# Changing a Minibinder Against Thioredoxin

The target is thioredoxin: MAKPQVVNDQSFEQDVLKSDTPVLVDFWATWCGPCRMVGPVLEEIASEQGEKIKIAKLDVDANPVTAGRFGVRAIPTMILFKNGREAQRLVGYMPKERLLQQLQPHLGQAA

The starting minibinder is: SEEFRDRILEAQWILVNYVNRVEYESAKDGPDRILEELVDEAKRRLDELYDKIESASSSELDEVARELARLRAETVRRFRRAIRRARRRR

Predicted complex (target, then binder):
């Protein structure tokens, strides 16, 4: 089932950095109002694009090691990881169509 | 070492998160120009410090960590004072 996966400081290396599929990680917190608007957009992308991109969520209150490592400065922040490296960083809410436009160059056009 | 750099980066994020949370929580009480200026200054100094942590040699990391500790203490003190003053003016 293509749903956003919860990741944490302990699972990040295996589930994000070592993933064979590009992973978009949503850095969020419960106190962040705009973060709630991002969730539905990411669920739609996970449903539609799940074979090309994995969607993950990381709570920055609970996981400061990873947030610090990648220099997250504001939330929501979405970082696309590809081949174990940061490929793109998107700060703030944006609608699905704009988000897909930003991601498309990094997903390749397999078919 | 890189492990030490990572620990400093974690500590820097914890302060960033505190600043962002204070900004968010205080906005519920309406605009407060003093606190807004303190938040903006803290964010600028944290951005500069992040760049220093990333570029520091191993021999420089101890001083960068002390700089972070000073920034944290100053930020917490100034924010707490500003919040108390704002609540008394209600």
């Amino acid at each position: 089932m293509a749903k956003p996966q919860v990741v944490n400081d302990q699972s990040f290396e295996q589930d994000v950095l070592k993933s064979d599929t590009p992973v978009l990680v949503d850095f969020w917190a419960t106190w962040c109002g705009p973060c709630r608007m991002v969730g539905p957009v990411l669920e739609e992308i996970a449903s539609e694009q799940g074979e090309k991109i994995k969607i993950a969520k990381l709570d920055v209150d609970a996981n400061p090691v990873t947030a610090g490592r990648f220099g997250v400065r504001a939330i929501p922040t979405m970082i696309l990881f590809k081949n174990g490296r940061e490929a793109q960083r998107l700060v703030g809410y944006m609608p699905k169509e704009r988000l897909l436009q930003q991601l498309q160059p990094h997903l390749g056009q397999a078919a | 070492s890189e492990e030490f750099r990572d620990r400093i980066l974690e500590a820097q994020w914890i302060l960033v998160n505190y600043v962002n949370r204070v900004e968010y929580e205080s906005a519920k009480d309406g605009p407060d120009r003093i606190l807004e200026e303190l938040v903006d200054e803290a964010k600028r100094r944290l951005d500069e410090l992040y760049d220093k942590i990333e570029s520091a040699s191993s021999s420089e990391l101890d001083e960068v960590a002390r700089e972070l500790a000073r920034l944290r203490a100053e930020t917490v003190r100034r924010f707490r004072r500003a919040i108390r003053r704002a609540r008394r003016r209600r």

Every structure and binding effect described here is a computed prediction, and none has been measured.

## 1. Tyrosine 24 to arginine

The tyrosine 24 to arginine substitution is predicted to reduce affinity for the target. In the starting design, our first running best, Tyr24 sits on the binder's first helix and rests against the target's Trp31. The mutant has no reliable bound pose, so its contacts are unknown. A flexible, charged chain may be a poor replacement for a ring lying against tryptophan.

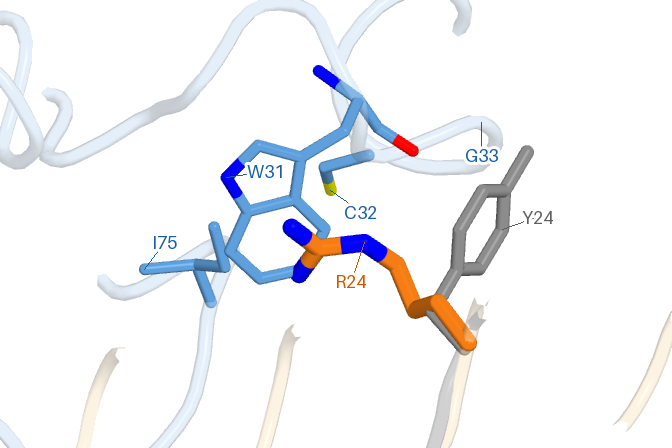
Tyrosine 24 to arginine, overlaid on the earlier pose near Trp31 and Gly33, with the old side chain in gray, the new one in orange and target residues in blue. Dashes in these pictures mark polar contacts in a single prediction; the text follows the consensus of the predictions, so the two can differ.

## 2. Tryptophan 13 to alanine

If tryptophan 13 to alanine is tested, it should come out behind the running best. Trp13, also on the first helix, covers the target's Val60, Pro64, Ala67, Gly68, Val72 and Arg73, and hydrogen bonds to the Val60 backbone. With alanine, the binder cannot be placed with confidence. A methyl group probably leaves most of this largely nonpolar patch uncovered.

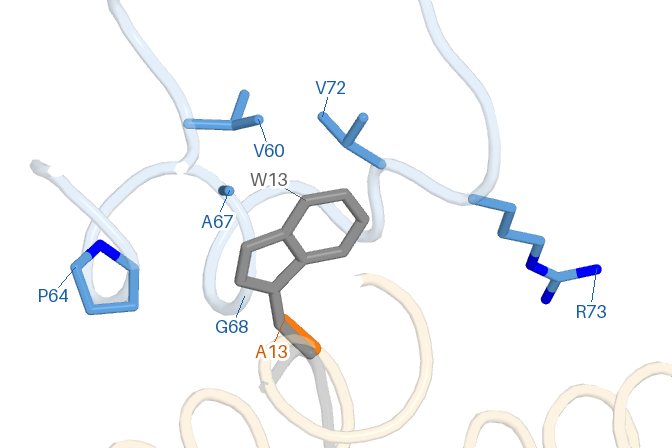
Tryptophan 13 to alanine, overlaid on the earlier pose beside the target's Val60, Pro64 and Val72.

## 3. Glutamate 10 to tyrosine

Here glutamate 10 to tyrosine lowers predicted binding. Glu10, about a turn before Trp13, leans on Pro64 and Val65 in a target helix. Those nonpolar neighbors might seem to suit a ring, but the mutant's pose is uncertain. Tyrosine may be too bulky for the space.

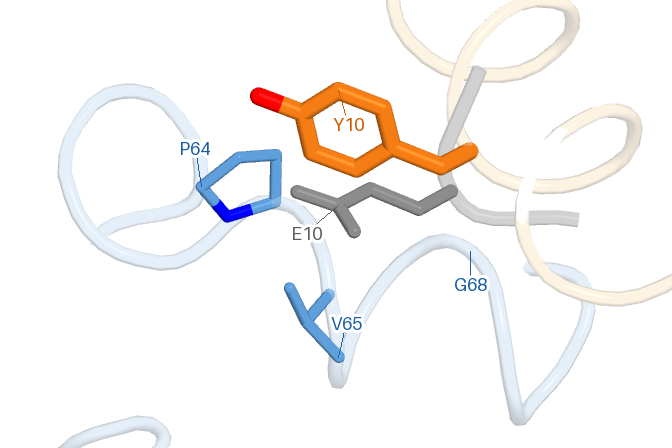
Glutamate 10 to tyrosine, with the target's Pro64, Val65 and Gly68.

## 4. Leucine 9 to valine, tyrosine 24 to tryptophan

Looking at leucine 9 to valine together with tyrosine 24 to tryptophan, the computed binding verdict is unfavorable. Near opposite ends of the first helix, Leu9 meets the target's Gly68 and Tyr24 meets its Trp31. No dependable pose emerges for the mutant. Valine may fall short of Gly68, or tryptophan may crowd Trp31, but the two effects cannot be separated.

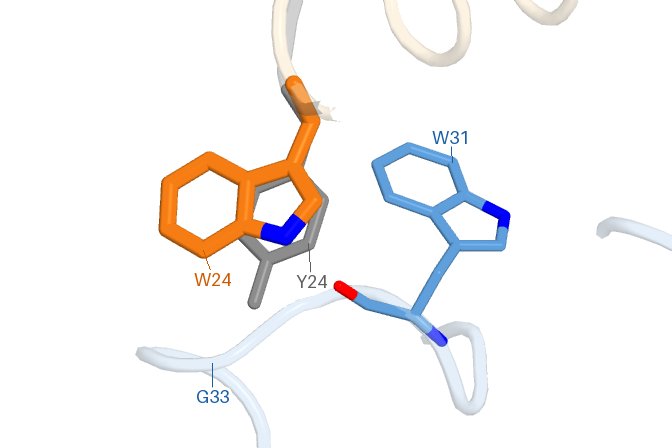
Tyrosine 24 to tryptophan, overlaid on the earlier pose by the target's Trp31 and Gly33.

## 5. Asparagine 17 to glutamate

With asparagine 17 changed to glutamate, the binder's expected affinity falls. Asn17, midway along the first helix, hydrogen bonds to Asp61 in a target loop. The mutant's placement is unresolved, but the chemistry suggests a cause: glutamate exchanges a hydrogen bond donor for a negative charge beside an acidic partner.

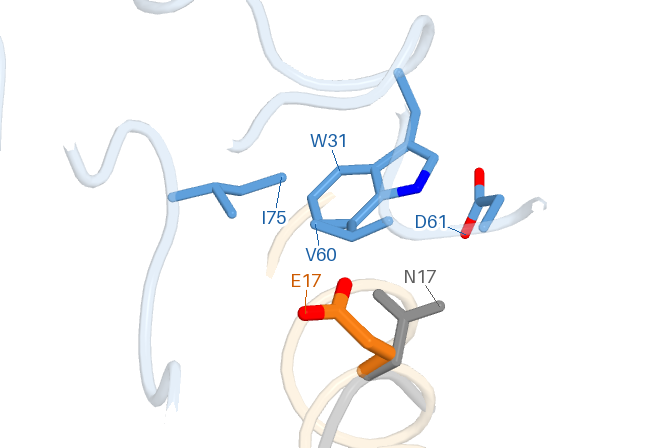
Asparagine 17 to glutamate, overlaid on the earlier pose near the target's Trp31, Val60 and Asp61.

## 6. Tryptophan 13 to asparagine

The tryptophan 13 to asparagine substitution weakens modelled affinity. Asparagine could in principle donate a hydrogen bond, as Trp13 does to the target's Val60 backbone, yet no convincing complex appears. Being small and polar, it is presumably a poor cover for the surface around Pro64, Ala67 and Val72.

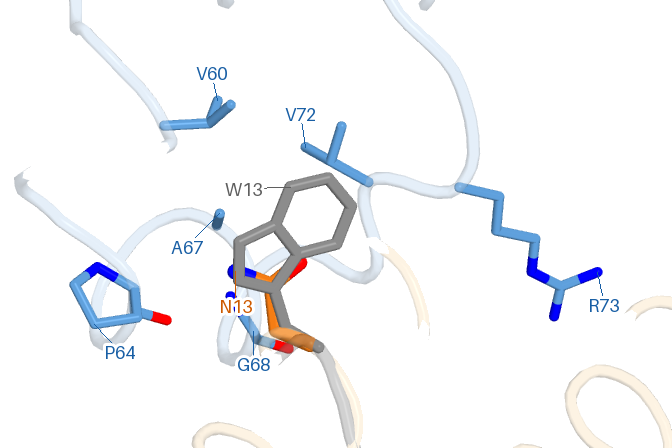
Tryptophan 13 to asparagine, overlaid on the earlier pose with the target's Val60, Pro64, Ala67 and Val72.

## 7. Tryptophan 13 to isoleucine

Tryptophan 13 to isoleucine is expected to trail the running best in a binding test. Isoleucine keeps the position hydrophobic, but the pose is again in doubt. Its compact, branched shape probably cannot spread from the target's Val60 to Val72 as the flat ring system does.

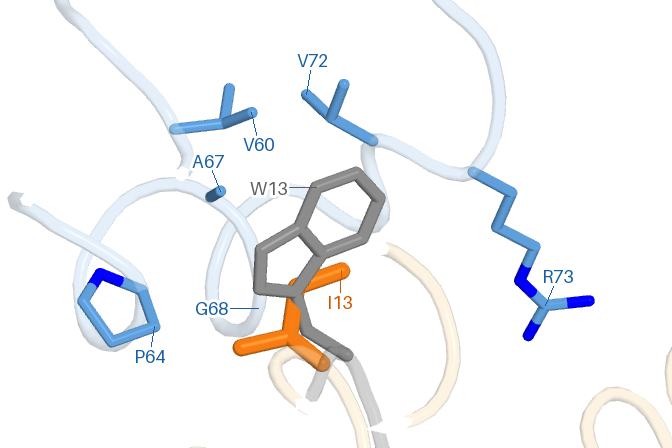
Tryptophan 13 to isoleucine, with the target's Val60, Pro64, Gly68 and Val72.

## 8. Glutamate 10 to lysine, arginine 21 to threonine

Here glutamate 10 to lysine and arginine 21 to threonine together lower computed binding. Glu10 lies against the target's Pro64 and Val65, while Arg21, further along the same helix, lies against Trp31. The mutant gives no trustworthy pose. Lysine leaves a long, charged chain by a nonpolar patch, and threonine may not reach Trp31; either could be responsible.

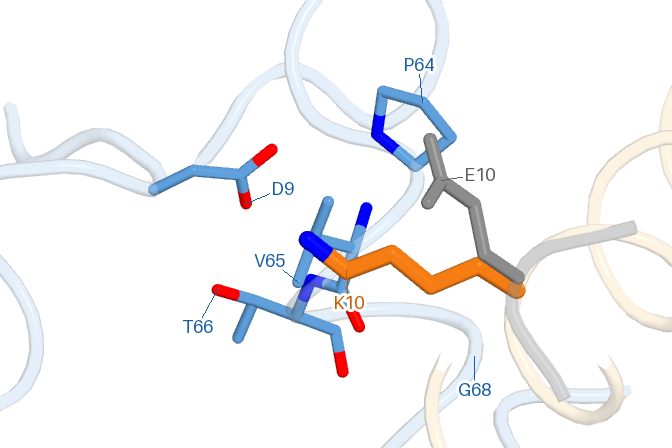
Glutamate 10 to lysine, overlaid on the earlier pose near the target's Asp9, Pro64 and Val65.

## 9. Aspartate 47 to glutamate

For aspartate 47 to glutamate, the predicted binding verdict is unfavorable. Asp47, on the binder's second helix, sits against the target's Arg73 and forms a salt bridge with it. Glutamate keeps the charge, yet leaves the binding pose unsettled. Its extra methylene may carry the carboxylate past the best spot for pairing.

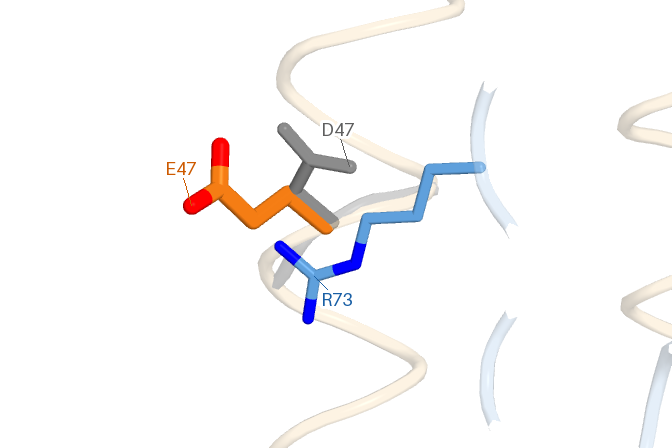
Aspartate 47 to glutamate, overlaid on the earlier pose beside the target's Arg73.

## 10. Asparagine 17 to proline

The binder is modified through asparagine 17 to proline, and its modelled affinity drops. There is no firm pose to inspect. Proline cannot supply Asn17's hydrogen bond to the target's Asp61, and it may also kink the helix that carries most of the interface.

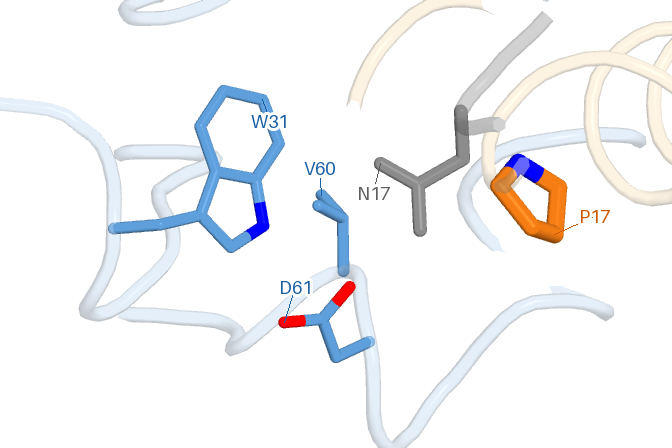
Asparagine 17 to proline, overlaid on the earlier pose near the target's Val60 and Asp61.

## 11. Aspartate 47 to proline

The aspartate 47 to proline substitution reduces predicted affinity. This mutant also lacks a credible bound arrangement. Proline removes the charge that pairs with the target's Arg73 and, having no backbone amide hydrogen, may disturb the binder's second helix.

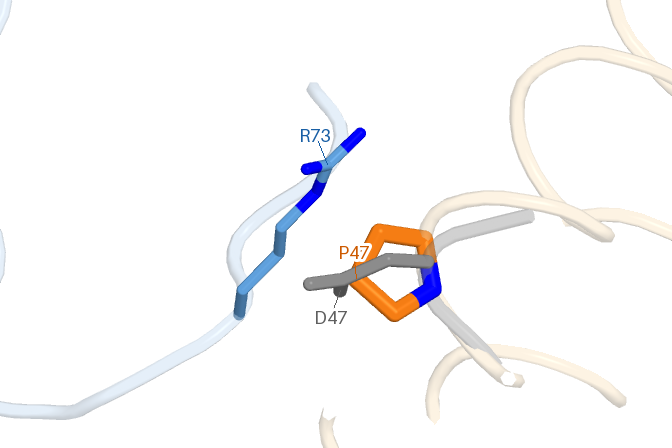
Aspartate 47 to proline, overlaid on the earlier pose next to the target's Arg73.

## 12. Tryptophan 13 to phenylalanine

If tryptophan 13 to phenylalanine is tested, it should come out far ahead of the running best. Phe13 keeps the contacts with the target's Val60, Pro64, Ala67, Gly68 and Val72, while giving up the Arg73 contact and the hydrogen bond to the Val60 backbone.

That bond is evidently dispensable in the model. Taken with alanine, asparagine and isoleucine, the result suggests that this patch prefers a flat aromatic face and that a single ring fits more comfortably, though the contacts alone do not explain so large a gain. This mutant becomes the running best.

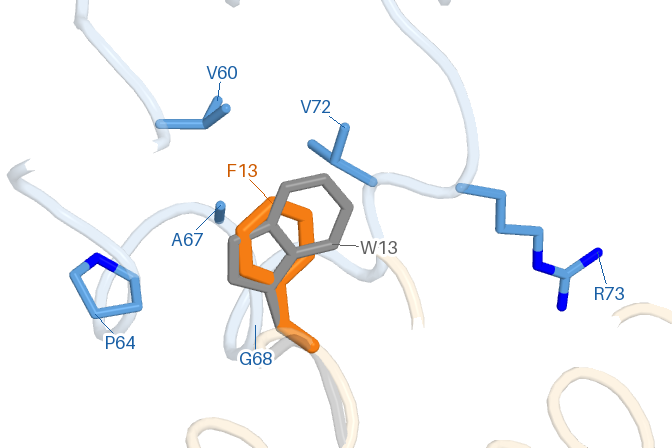
Tryptophan 13 to phenylalanine, with the target's Val60, Pro64, Ala67, Gly68, Val72 and Arg73.

## 13. Asparagine 20 to tryptophan

Here asparagine 20 to tryptophan sharply lowers predicted binding. Asn20, on the first helix, hydrogen bonds to the backbone of the target's Arg73. Trp20 loses that bond and presses against Trp31, Val72, Arg73, Ala74 and Ile75. The binder shifts, and its Val16 loses touch with Arg73. The large ring seems to gain its contacts by pushing the rest of the interface out of place, so Asn20 stays.

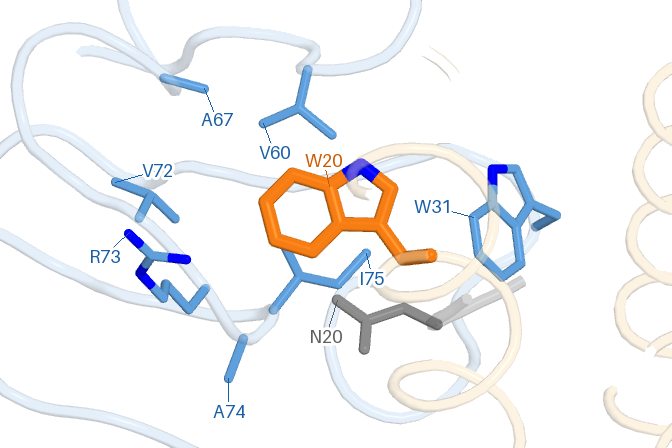
Asparagine 20 to tryptophan, among the target's Trp31, Val72, Arg73, Ala74 and Ile75.

## 14. Glutamate 10 to alanine, aspartate 29 to glutamate

Looking at glutamate 10 to alanine with aspartate 29 to glutamate, the computed binding verdict is favorable. Ala10 still touches the target's Pro64 and Val65, without bringing a charge to that nonpolar surface. Position 29, late in the first helix, has no lasting target contact as either residue. A snug alanine is a plausible explanation, but neither change is tried alone. Both join Phe13 in the running best.

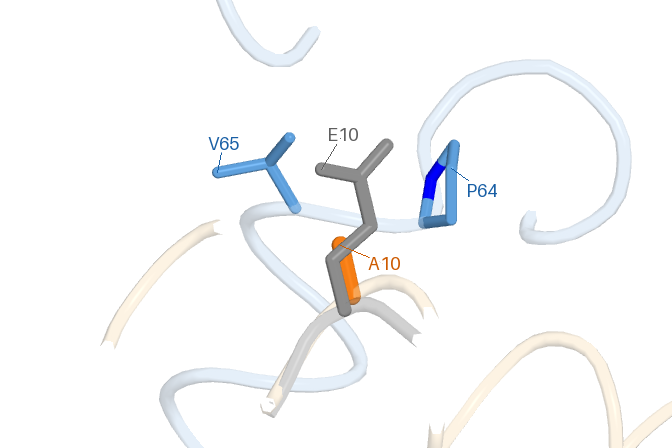
Glutamate 10 to alanine, beside the target's Pro64 and Val65.

## 15. Serine 58 to glycine

With serine 58 changed to glycine, the binder's expected affinity holds steady. The position belongs to the third helix and makes no persistent contact with the target before or after, which probably explains the indifference. The running best keeps serine.

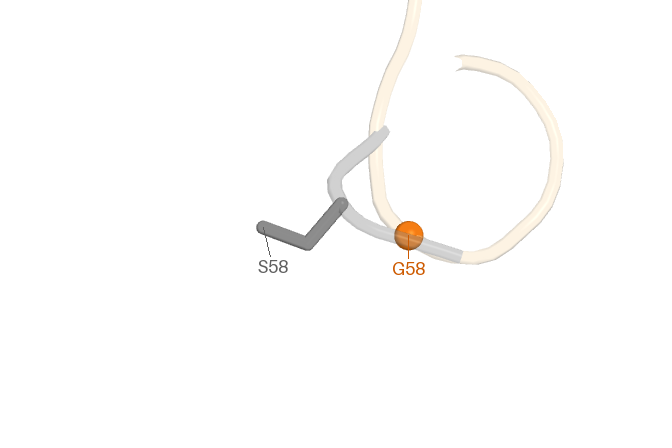
Serine 58 to glycine, with no target residue near enough to draw.

## 16. Alanine 10 to valine, aspartate 47 to glutamate

The paired substitutions alanine 10 to valine and aspartate 47 to glutamate greatly reduce predicted affinity. Val10 still meets the target's Pro64 and Val65. Glu47 touches Arg73, but the salt bridge is gone. Elsewhere, the binder's Leu9 leaves Gly68 and its Asn20 picks up a contact with Trp31.

Glutamate 47 is also unfavorable alone in mutant 9, so the lost bridge likely contributes. The branched valine may nudge its end of the helix away as well, but its share is unknown. Neither change is kept.

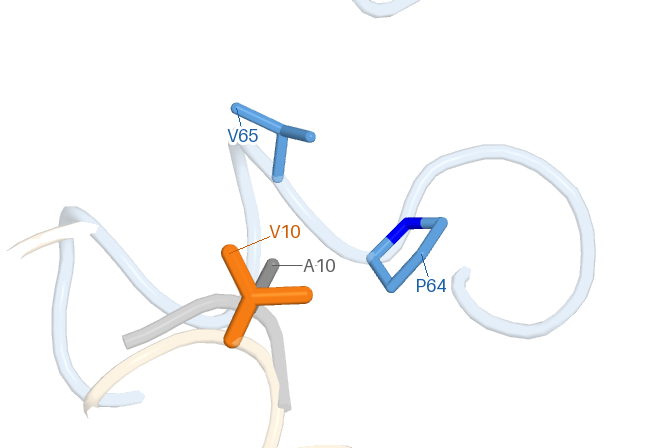
Alanine 10 to valine, against the target's Pro64 and Val65.

## 17. Arginine 7 to glutamate, arginine 80 to glutamate

If arginine 7 to glutamate and arginine 80 to glutamate are tested together, they should come out level with the running best. These positions, on the first and third helices, do not engage the target steadily with either charge. The reversals seem too far removed from the interface to matter, and both are left out.

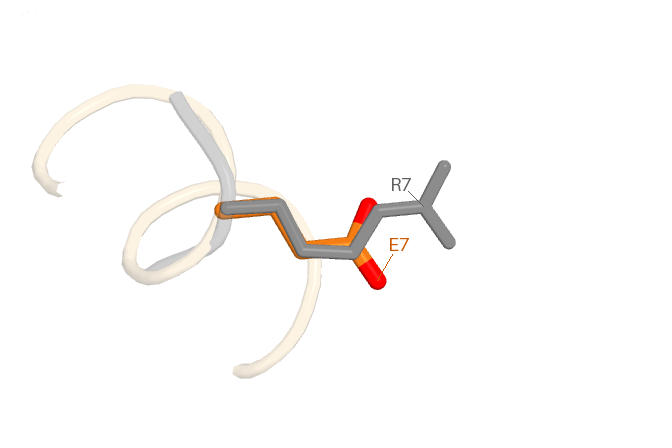
Arginine 7 to glutamate, with no target residue close enough to show.

## 18. Lysine 28 to alanine

Here lysine 28 to alanine keeps modelled binding about the same. The position is a turn beyond Tyr24 on the binder's first helix, and neither residue holds a contact with the target. The lysine appears to add little to the interface, but removing it brings no gain, so it remains.

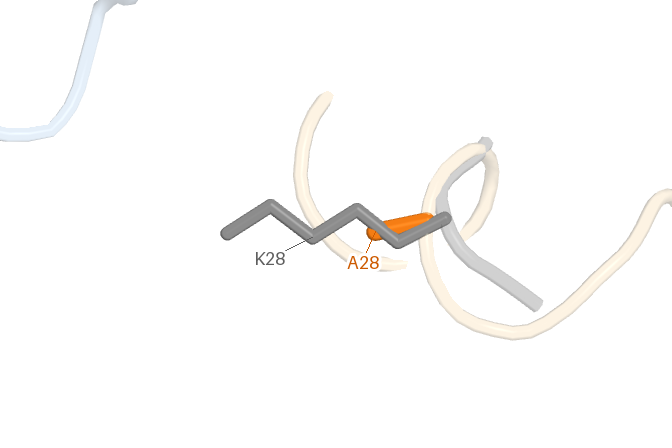
Lysine 28 to alanine, with no target residue within drawing range.

## 19. Glutamate 25 to serine

For glutamate 25 to serine, the predicted binding verdict is neutral. Glu25, on the first helix, only grazes the target's Trp31, and the shorter serine makes no regular contact. So faint a touch apparently counts for little, and the running best is unchanged.

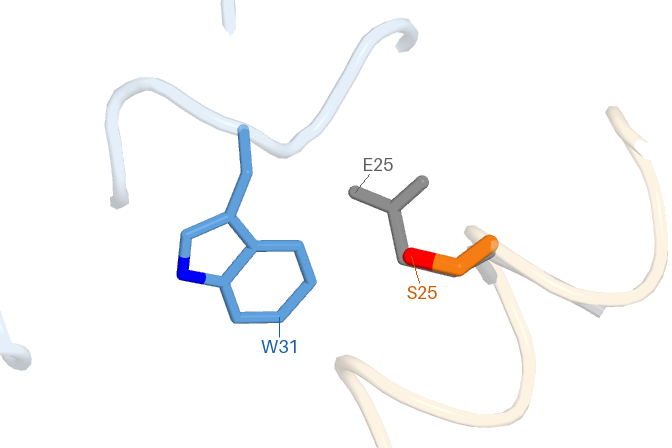
Glutamate 25 to serine, near the target's Trp31.

## The final design

The best design overall is mutant 14: SEEFRDRILAAQFILVNYVNRVEYESAKEGPDRILEELVDEAKRRLDELYDKIESASSSELDEVARELARLRAETVRRFRRAIRRARRRR

It carries tryptophan 13 to phenylalanine, glutamate 10 to alanine and aspartate 29 to glutamate. It is predicted to bind far better than the starting design, and its interface is modelled with confidence.

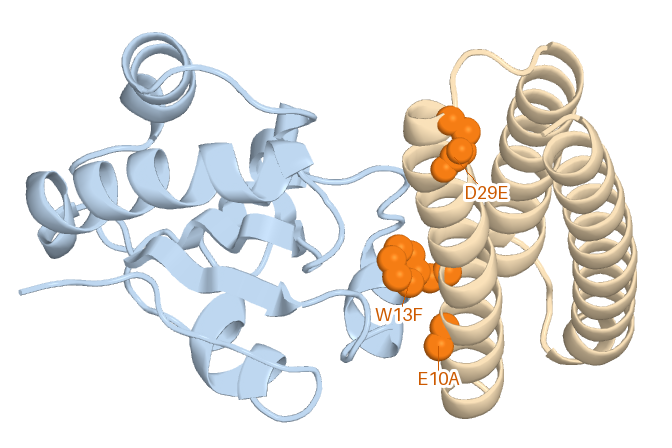
The final complex, with the target in pale blue, the binder in pale orange and the side chains that differ from the start as orange spheres.

## What thioredoxin wants from a binder

The predictions favor a helix with a flat aromatic ring at position 13, best of all phenylalanine, covering the target's Val60, Pro64, Ala67, Gly68 and Val72. Beside it, position 10 appears to suit a small nonpolar residue against Pro64 and Val65, although alanine's gain comes with a second change. The binder's Leu9 and Ile14 flank this patch, touching Gly68 and Pro64 respectively.

The polar contacts seem to need short side chains in the right place: Asn17 for the target's Asp61, Asn20 for its Arg73 backbone and Asp47 for the Arg73 side chain. The binder's Val16 also rests on Arg73, and its Tyr50 on Gly71. At the other end of the site, the binder's Arg21 and Tyr24 lie against Trp31, and in the final model Tyr24 also touches Gly33 and hydrogen bonds to its backbone.

The predictions argue against nonaromatic residues at binder position 13, bulky rings at 10 or 20, glutamate or proline at 17 or 47, and arginine at 24. The changes tried at 7, 25, 28, 58 and 80, at or beyond the edge of the interface, make little computed difference.